# A minibinder against a bacterial glyoxalase-family protein

The target was a bacterial glyoxalase/bleomycin resistance protein/dioxygenase.

Target sequence: MTPFKKVHHICIAVHDIERASEYYESVGIGPWQDYGSLAQYSDLEVPDVDGFFASVYRTAQVGDLQLQLVQPGAGSPQRRFLDEHGEGIFHIGFEVGDIDESEAQAAALRMEVLMRGRRPDGSGFAYFDTADRAGGVVLELRSTSAPASS

Starting binder: MPWQRFKLPTEETIMKMTEEEFKALEERYLRILRNLEEQGIPRTDPQYRELAIDLALIRAVWERKLREEEGEER

In silico complex, binder last:
Amino acid sequence: MTPFKKVHHICIAVHDIERASEYYESVGIGPWQDYGSLAQYSDLEVPDVDGFFASVYRTAQVGDLQLQLVQPGAGSPQRRFLDEHGEGIFHIGFEVGDIDESEAQAAALRMEVLMRGRRPDGSGFAYFDTADRAGGVVLELRSTSAPASS
Amino acid sequence: MPWQRFKLPTEETIMKMTEEEFKALEERYLRILRNLEEQGIPRTDPQYRELAIDLALIRAVWERKLREEEGEER
């Protein structure tokens, strides 16, 4: 039983999100939109709360795949990735229906959680500490919130 | 492996805070805004603006708490 069945997005850590967005648009990948408020995650377990909220995300849709860019806040795991490895793909996110059930499936596969967050409706995300085994990539499970509004 | 746990404050939570706790919350928001600025994120960026708005709302709730604790004006 694996929850890793439906790819939702790829997130790329970058030094300068404006410059990266401009490049992607110049080759026809865009338009880029702001991800939305990170304050939507009302309950967090993360390595660095300040770094989490100081991160800036943008998204672009390419067919059925969402691309994300992150300019990560100082102290975040994504900033550590950027400082140690340079710009690159940080994580691949997979869509699930019930994030808690899917985290339990990942735990049965002996995956360790790197960070997790929940919205008031119980949807959210979990990042797993997989980079050393998955070619530098963090695997993520995420669920879509109920009606979204900005 | 040391996680930090964080729950976003509610109005109820703020109403129950000590002044010391509120100042710590306020300073966290200010640190986050400085972190964004040091990265070169402009104040017009939606993440910056949303955090600044959240801080303003938190401050407004705190000020209302102080007025209510000093006795209500009619």

Every structure and change in binding described here was computed, not observed in an experiment.

## The strand and the second helix

The first step, Q4I, L8F and N35Y, was flagged as probably far looser than the starting design, our first incumbent. Q4, on the binder's strand, had hydrogen-bonded to the backbone of target V46, P47 and V49. L8, just past the strand, had rested on target A39 and S42, and N35, in helix 2, on target A54 and A74. The variant had no reliable pose, so crowding by the new rings was only a guess.

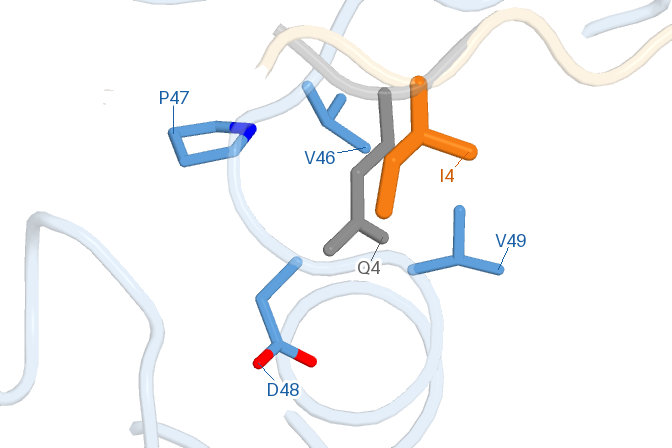
Q4I beside target V46, P47, D48 and V49, with the old side chain gray, the new one orange and the target's residues blue. The close-ups each come from a single predicted structure, whose polar contacts are dashed; only those that persist from model to model count as bonds in the text.

With F6N, Q39T and P46A, predicted binding came out far weaker than for the incumbent. F6, on the strand, had filled a hydrophobic patch of target L44, V49 and F53, an unlikely home for polar asparagine. Q39, in helix 2, had hydrogen-bonded to target A54 and Q71, and P46, in helix 3, had touched target D34. Again the model could not place the binder with confidence.

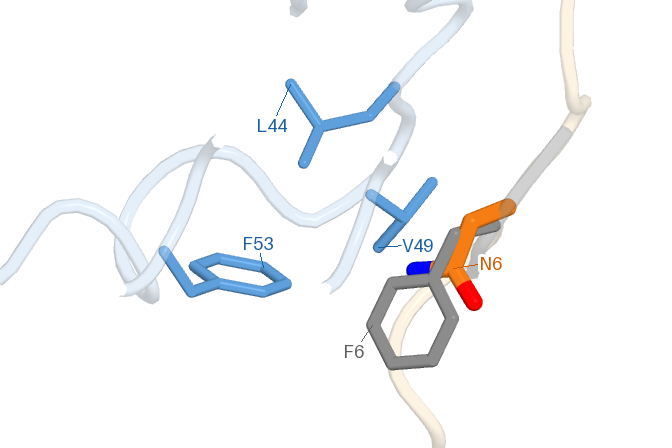
F6N beside target L44, V49 and F53.

With Q39N alone in place, the target was predicted to be engaged about as well as by the incumbent, which stayed. The shorter amide gave up glutamine's hydrogen bonds and simply leaned on target A54. Helix 2 rearranged its contacts: R28 lost its salt bridge to target D50, while N35 reached that residue's backbone. These exchanges apparently balanced out.

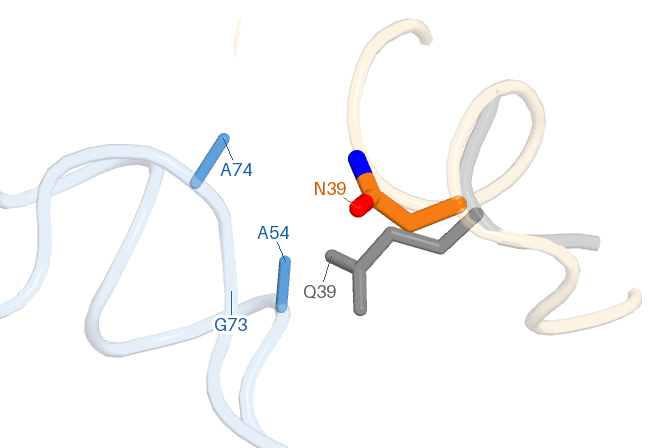
Q39N near target A54, G73 and A74, with the old binder laid onto the new pose.

## The strand pairing

Together, F6V, E50D and D54E hurt predicted binding. V6 kept the backbone pairing with target L44 and still touched V49, but no longer packed against L44 or F53. In helix 3, D50 lost glutamate's hydrogen bond to target S37, while binder position 54 only grazed target A39 either way. Both shortened side chains could have contributed.

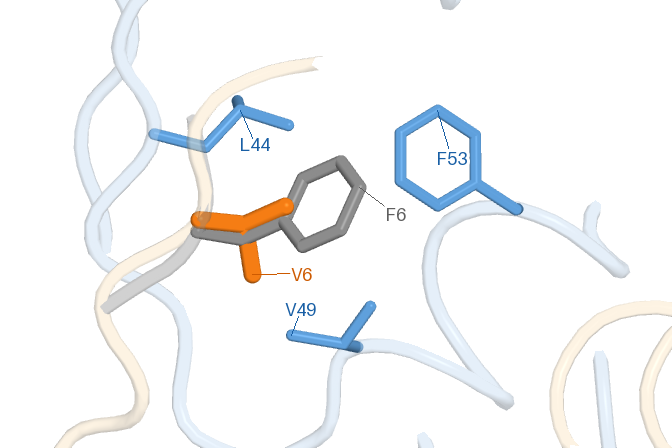
F6V beside target L44, V49 and F53.

Q4G, F6L and L8I were flagged as probably much looser than the incumbent. G4 kept only its backbone pairing with target V46. L6 still reached target V49 and F53 but let go of L44, and I8 lost the pairing with target S42. The strand seemed to have come unzipped, though no single edit could be blamed.

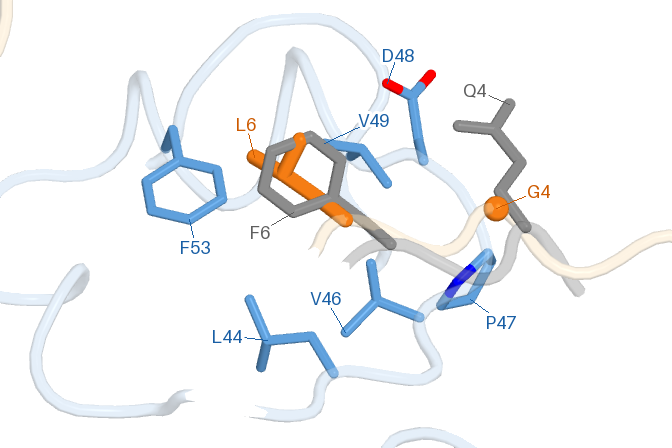
Q4G and F6L along target L44, V46, P47, D48, V49 and F53.

## Around the end of the second helix

With K7S, L8F and Q39Y, computed binding came out far weaker than the incumbent's. The edits removed the strand lysine that lay against target D43 and put aromatic rings at binder positions 8 and 39. Those sites may have lacked room, but there was no trustworthy pose to check.

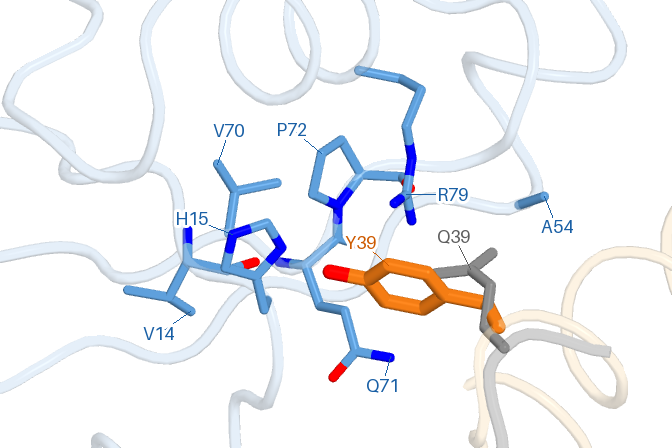
Q39Y near target A54, Q71, P72 and R79, with the variant laid onto the earlier design's pose.

With Q39D in place, the modelled binder engaged the target far worse than the incumbent did. Aspartate gained a salt bridge to target R79 and kept the backbone bond to Q71. However, the bond to target A54 went, and binder N35 came away from target A54 and A74. Since similarly sized asparagine had been tolerated, the charge was the likely culprit, perhaps by pulling the helix out of its seat.

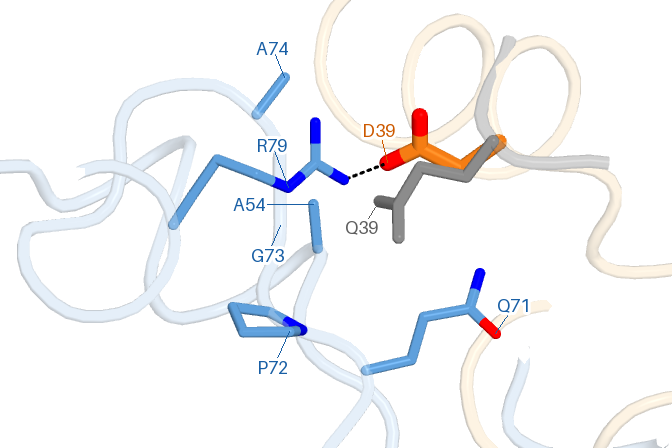
Q39D among target A54, Q71, P72, G73, A74 and R79.

## The N-terminal segment

The W3Y edit was neutral for predicted binding and was not kept. In the loop before the strand, tyrosine covered target E45 and V113 as tryptophan had, added packing on L114, and moved its hydrogen bond from the backbone of L114 to that of V113. Either ring, with its polar group, seemed to serve.

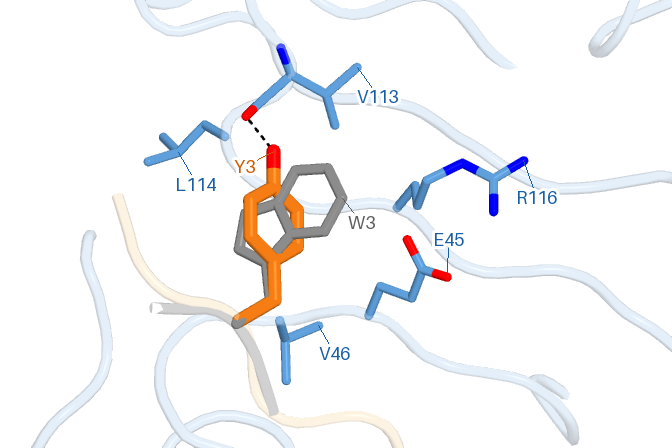
W3Y beside target E45, V113, L114 and R116.

R5Q was flagged as probably indistinguishable from the incumbent, which again stayed. On the strand, a hydrogen bond replaced the salt bridge to target E45, while neighbouring K7 formed a salt bridge with target D43. Either the original ion pair was worth little or the new one compensated.

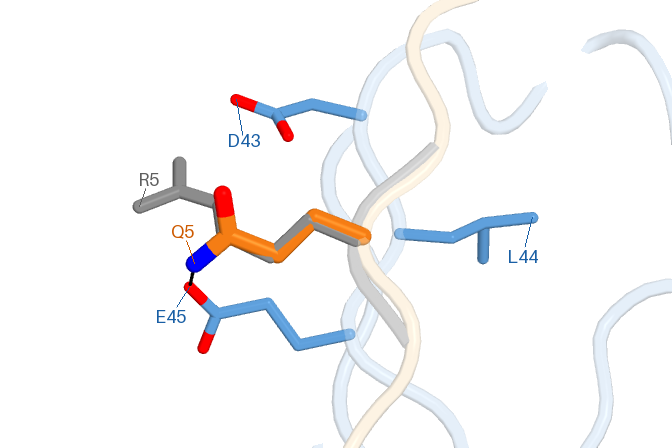
R5Q beside target D43, L44 and E45.

## The second and third helices

With N35A, P46E and Q47V, binding came out far weaker in the model than for the incumbent. A35 traded asparagine's hold on target A54 and A74 for a contact with D50. In helix 3, E46 moved from target D34 to S37, and V47 packed on target S37, L38 and F53 but could not replace glutamine's hydrogen bond to the F53 backbone. The added packing apparently did not repay the lost polar anchors.

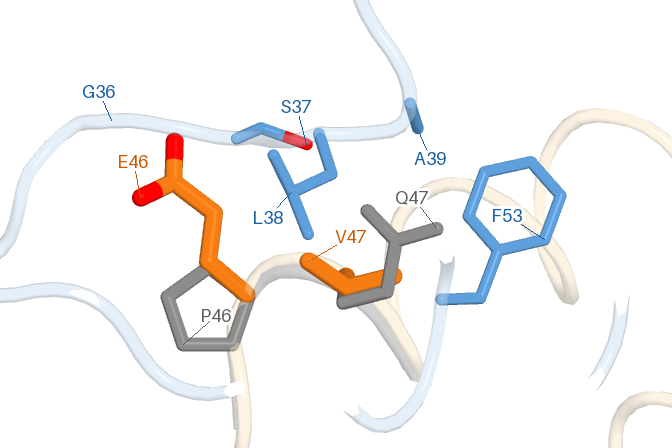
Q47V and P46E near target S37, L38, A39 and F53, with the old binder laid onto the new pose.

With Q39V in place, the target was expected to be engaged worse than by the incumbent. Valine exchanged glutamine's hydrogen bonds for packing on target A54 and V56, and binder R28 and I32 lost hold of target D50. Q39N had suffered much the same losses without penalty, so they did not explain the result. A neutral amide may simply have suited this stretch of target backbone better.

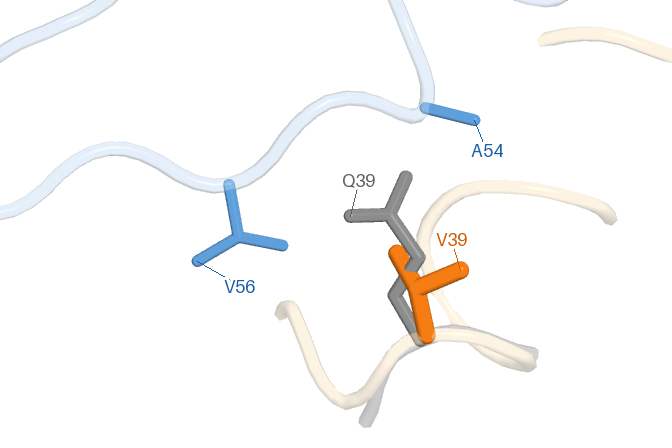
Q39V beside target A54 and V56, with the old binder laid onto the new pose.

The L51M edit helped predicted binding, and this design became the incumbent. Both side chains packed from helix 3 onto target F53, and the only new contact was far away, between binder M1 and target P47. Flexible methionine may have fitted the ring more closely, but the contacts did not explain the gain.

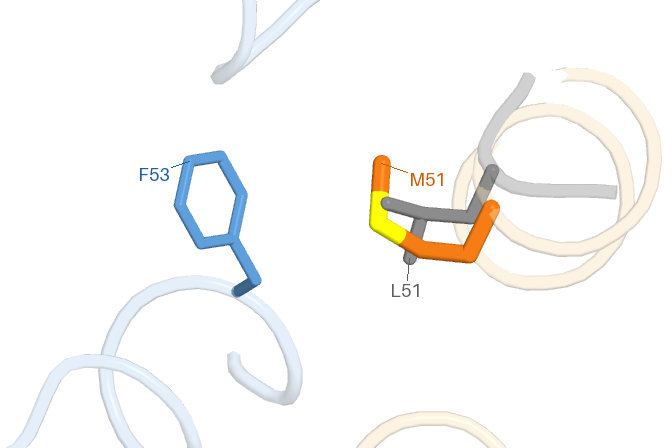
L51M against target F53.

## The edges of the interface

M1W, K7N and D54V were flagged as probably looser than the new incumbent. At the N-terminus, W1 kept methionine's contacts with target P47 and R80 and spread onto P77 and L114. N7 swapped the salt bridge with target D43 for a hydrogen bond to the S42 backbone, and V54 made no lasting contact. The lost charges may have outweighed the broader packing.

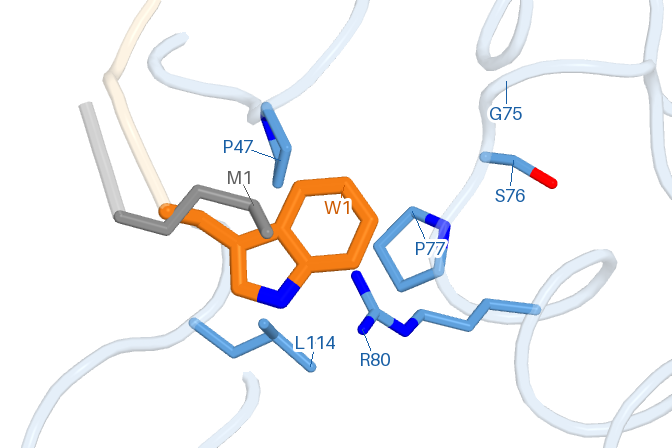
M1W among target P47, P77, R80 and L114.

With L8V, I32V and E50R, predicted binding came out stronger than the incumbent's, and all three edits were carried forward. V8 kept the pairing with target S42 and touched A39, which leucine had ceased to do in the incumbent. V32, in helix 2, covered target D50, F53 and A54 just as isoleucine had. Where glutamate had bonded to target S37, R50 formed a salt bridge with D34 and a hydrogen bond to the G36 backbone, while still lying on S37. Binder D45 also no longer sat close to the like-charged target D34. Better charge matching was a plausible explanation, though no edit was tested alone.

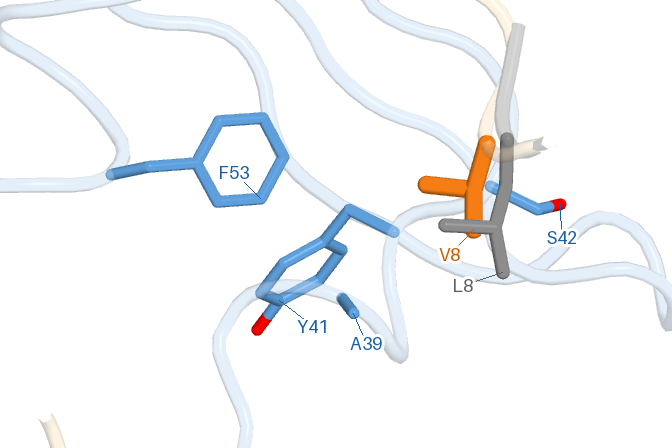
L8V beside target A39, Y41, S42 and F53.

With N35A, Q39N and R50G in place, predicted engagement of the target was worse than with the incumbent. N39 hydrogen-bonded to the backbone of target A54, Q71 and P72. But A35 lost target G73 and A74, and G50 gave up arginine's bonds to target D34 and G36. Since Q39N had been neutral earlier, the two truncations were the likelier causes.

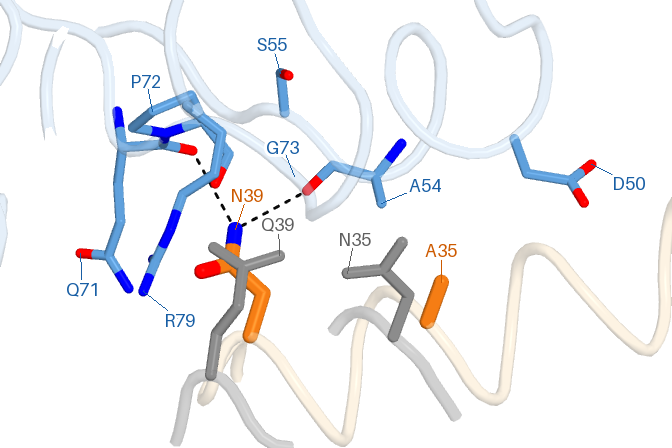
Q39N and N35A near target D50, A54, Q71, P72 and G73.

The V8A, R31H and Q39F edits hurt predicted binding badly. A8 stayed paired with target S42 but no longer reached A39. In helix 2, H31 reduced a salt bridge with target D50 to a hydrogen bond, and R28 lost its bridge to the same aspartate. F39 packed on target A54 and A74 without glutamine's hydrogen bonds. Any of these losses could have mattered.

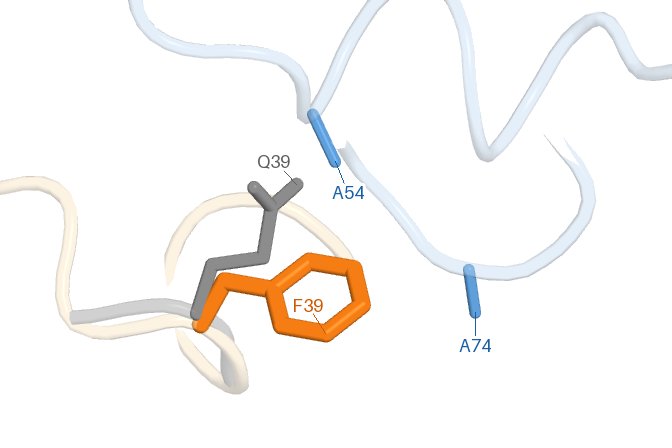
Q39F beside target A54 and A74, with the old binder laid onto the new pose.

## The whole interface

The best design carried L8V, I32V, E50R and L51M. It had a confidently modelled interface and was predicted to bind far better than the start.

Final binder: MPWQRFKVPTEETIMKMTEEEFKALEERYLRVLRNLEEQGIPRTDPQYRRMAIDLALIRAVWERKLREEEGEER

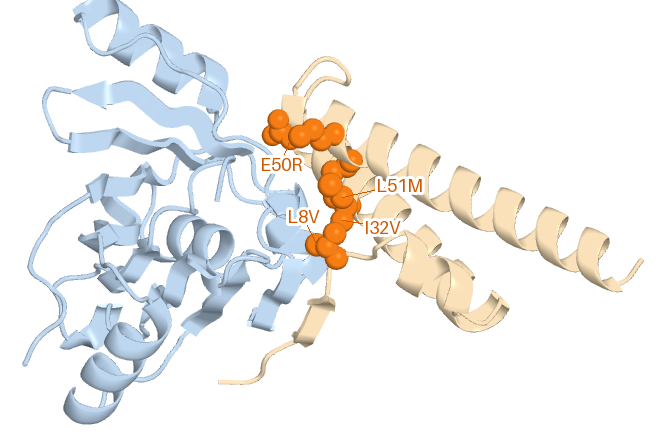
The final complex, with the target pale blue, the binder pale orange and the side chains that differ from the start as orange spheres.

The predictions favored a binder whose residues 4 to 8 paired with the target's backbone from S42 to V46. That segment did best with glutamine at position 4, phenylalanine at 6 on the target's L44, V49 and F53, and valine at 8, although these were only varied in combination. Position 3 accepted tryptophan or tyrosine, and position 5 arginine or glutamine.

On the helices, they favored methionine at 51 and an aliphatic residue at 32 against target F53, and neutral amides at 35, 39 and 47 facing the target's backbone. Arginines at 28 and 31 complemented target D50, and one at 50 complemented target D34.

The clearest things to avoid, by prediction, were aspartate and valine at binder position 39. Designs with rings at 8 or 39, or with shortened side chains at 6 or 35, also fared poorly, though always alongside other edits.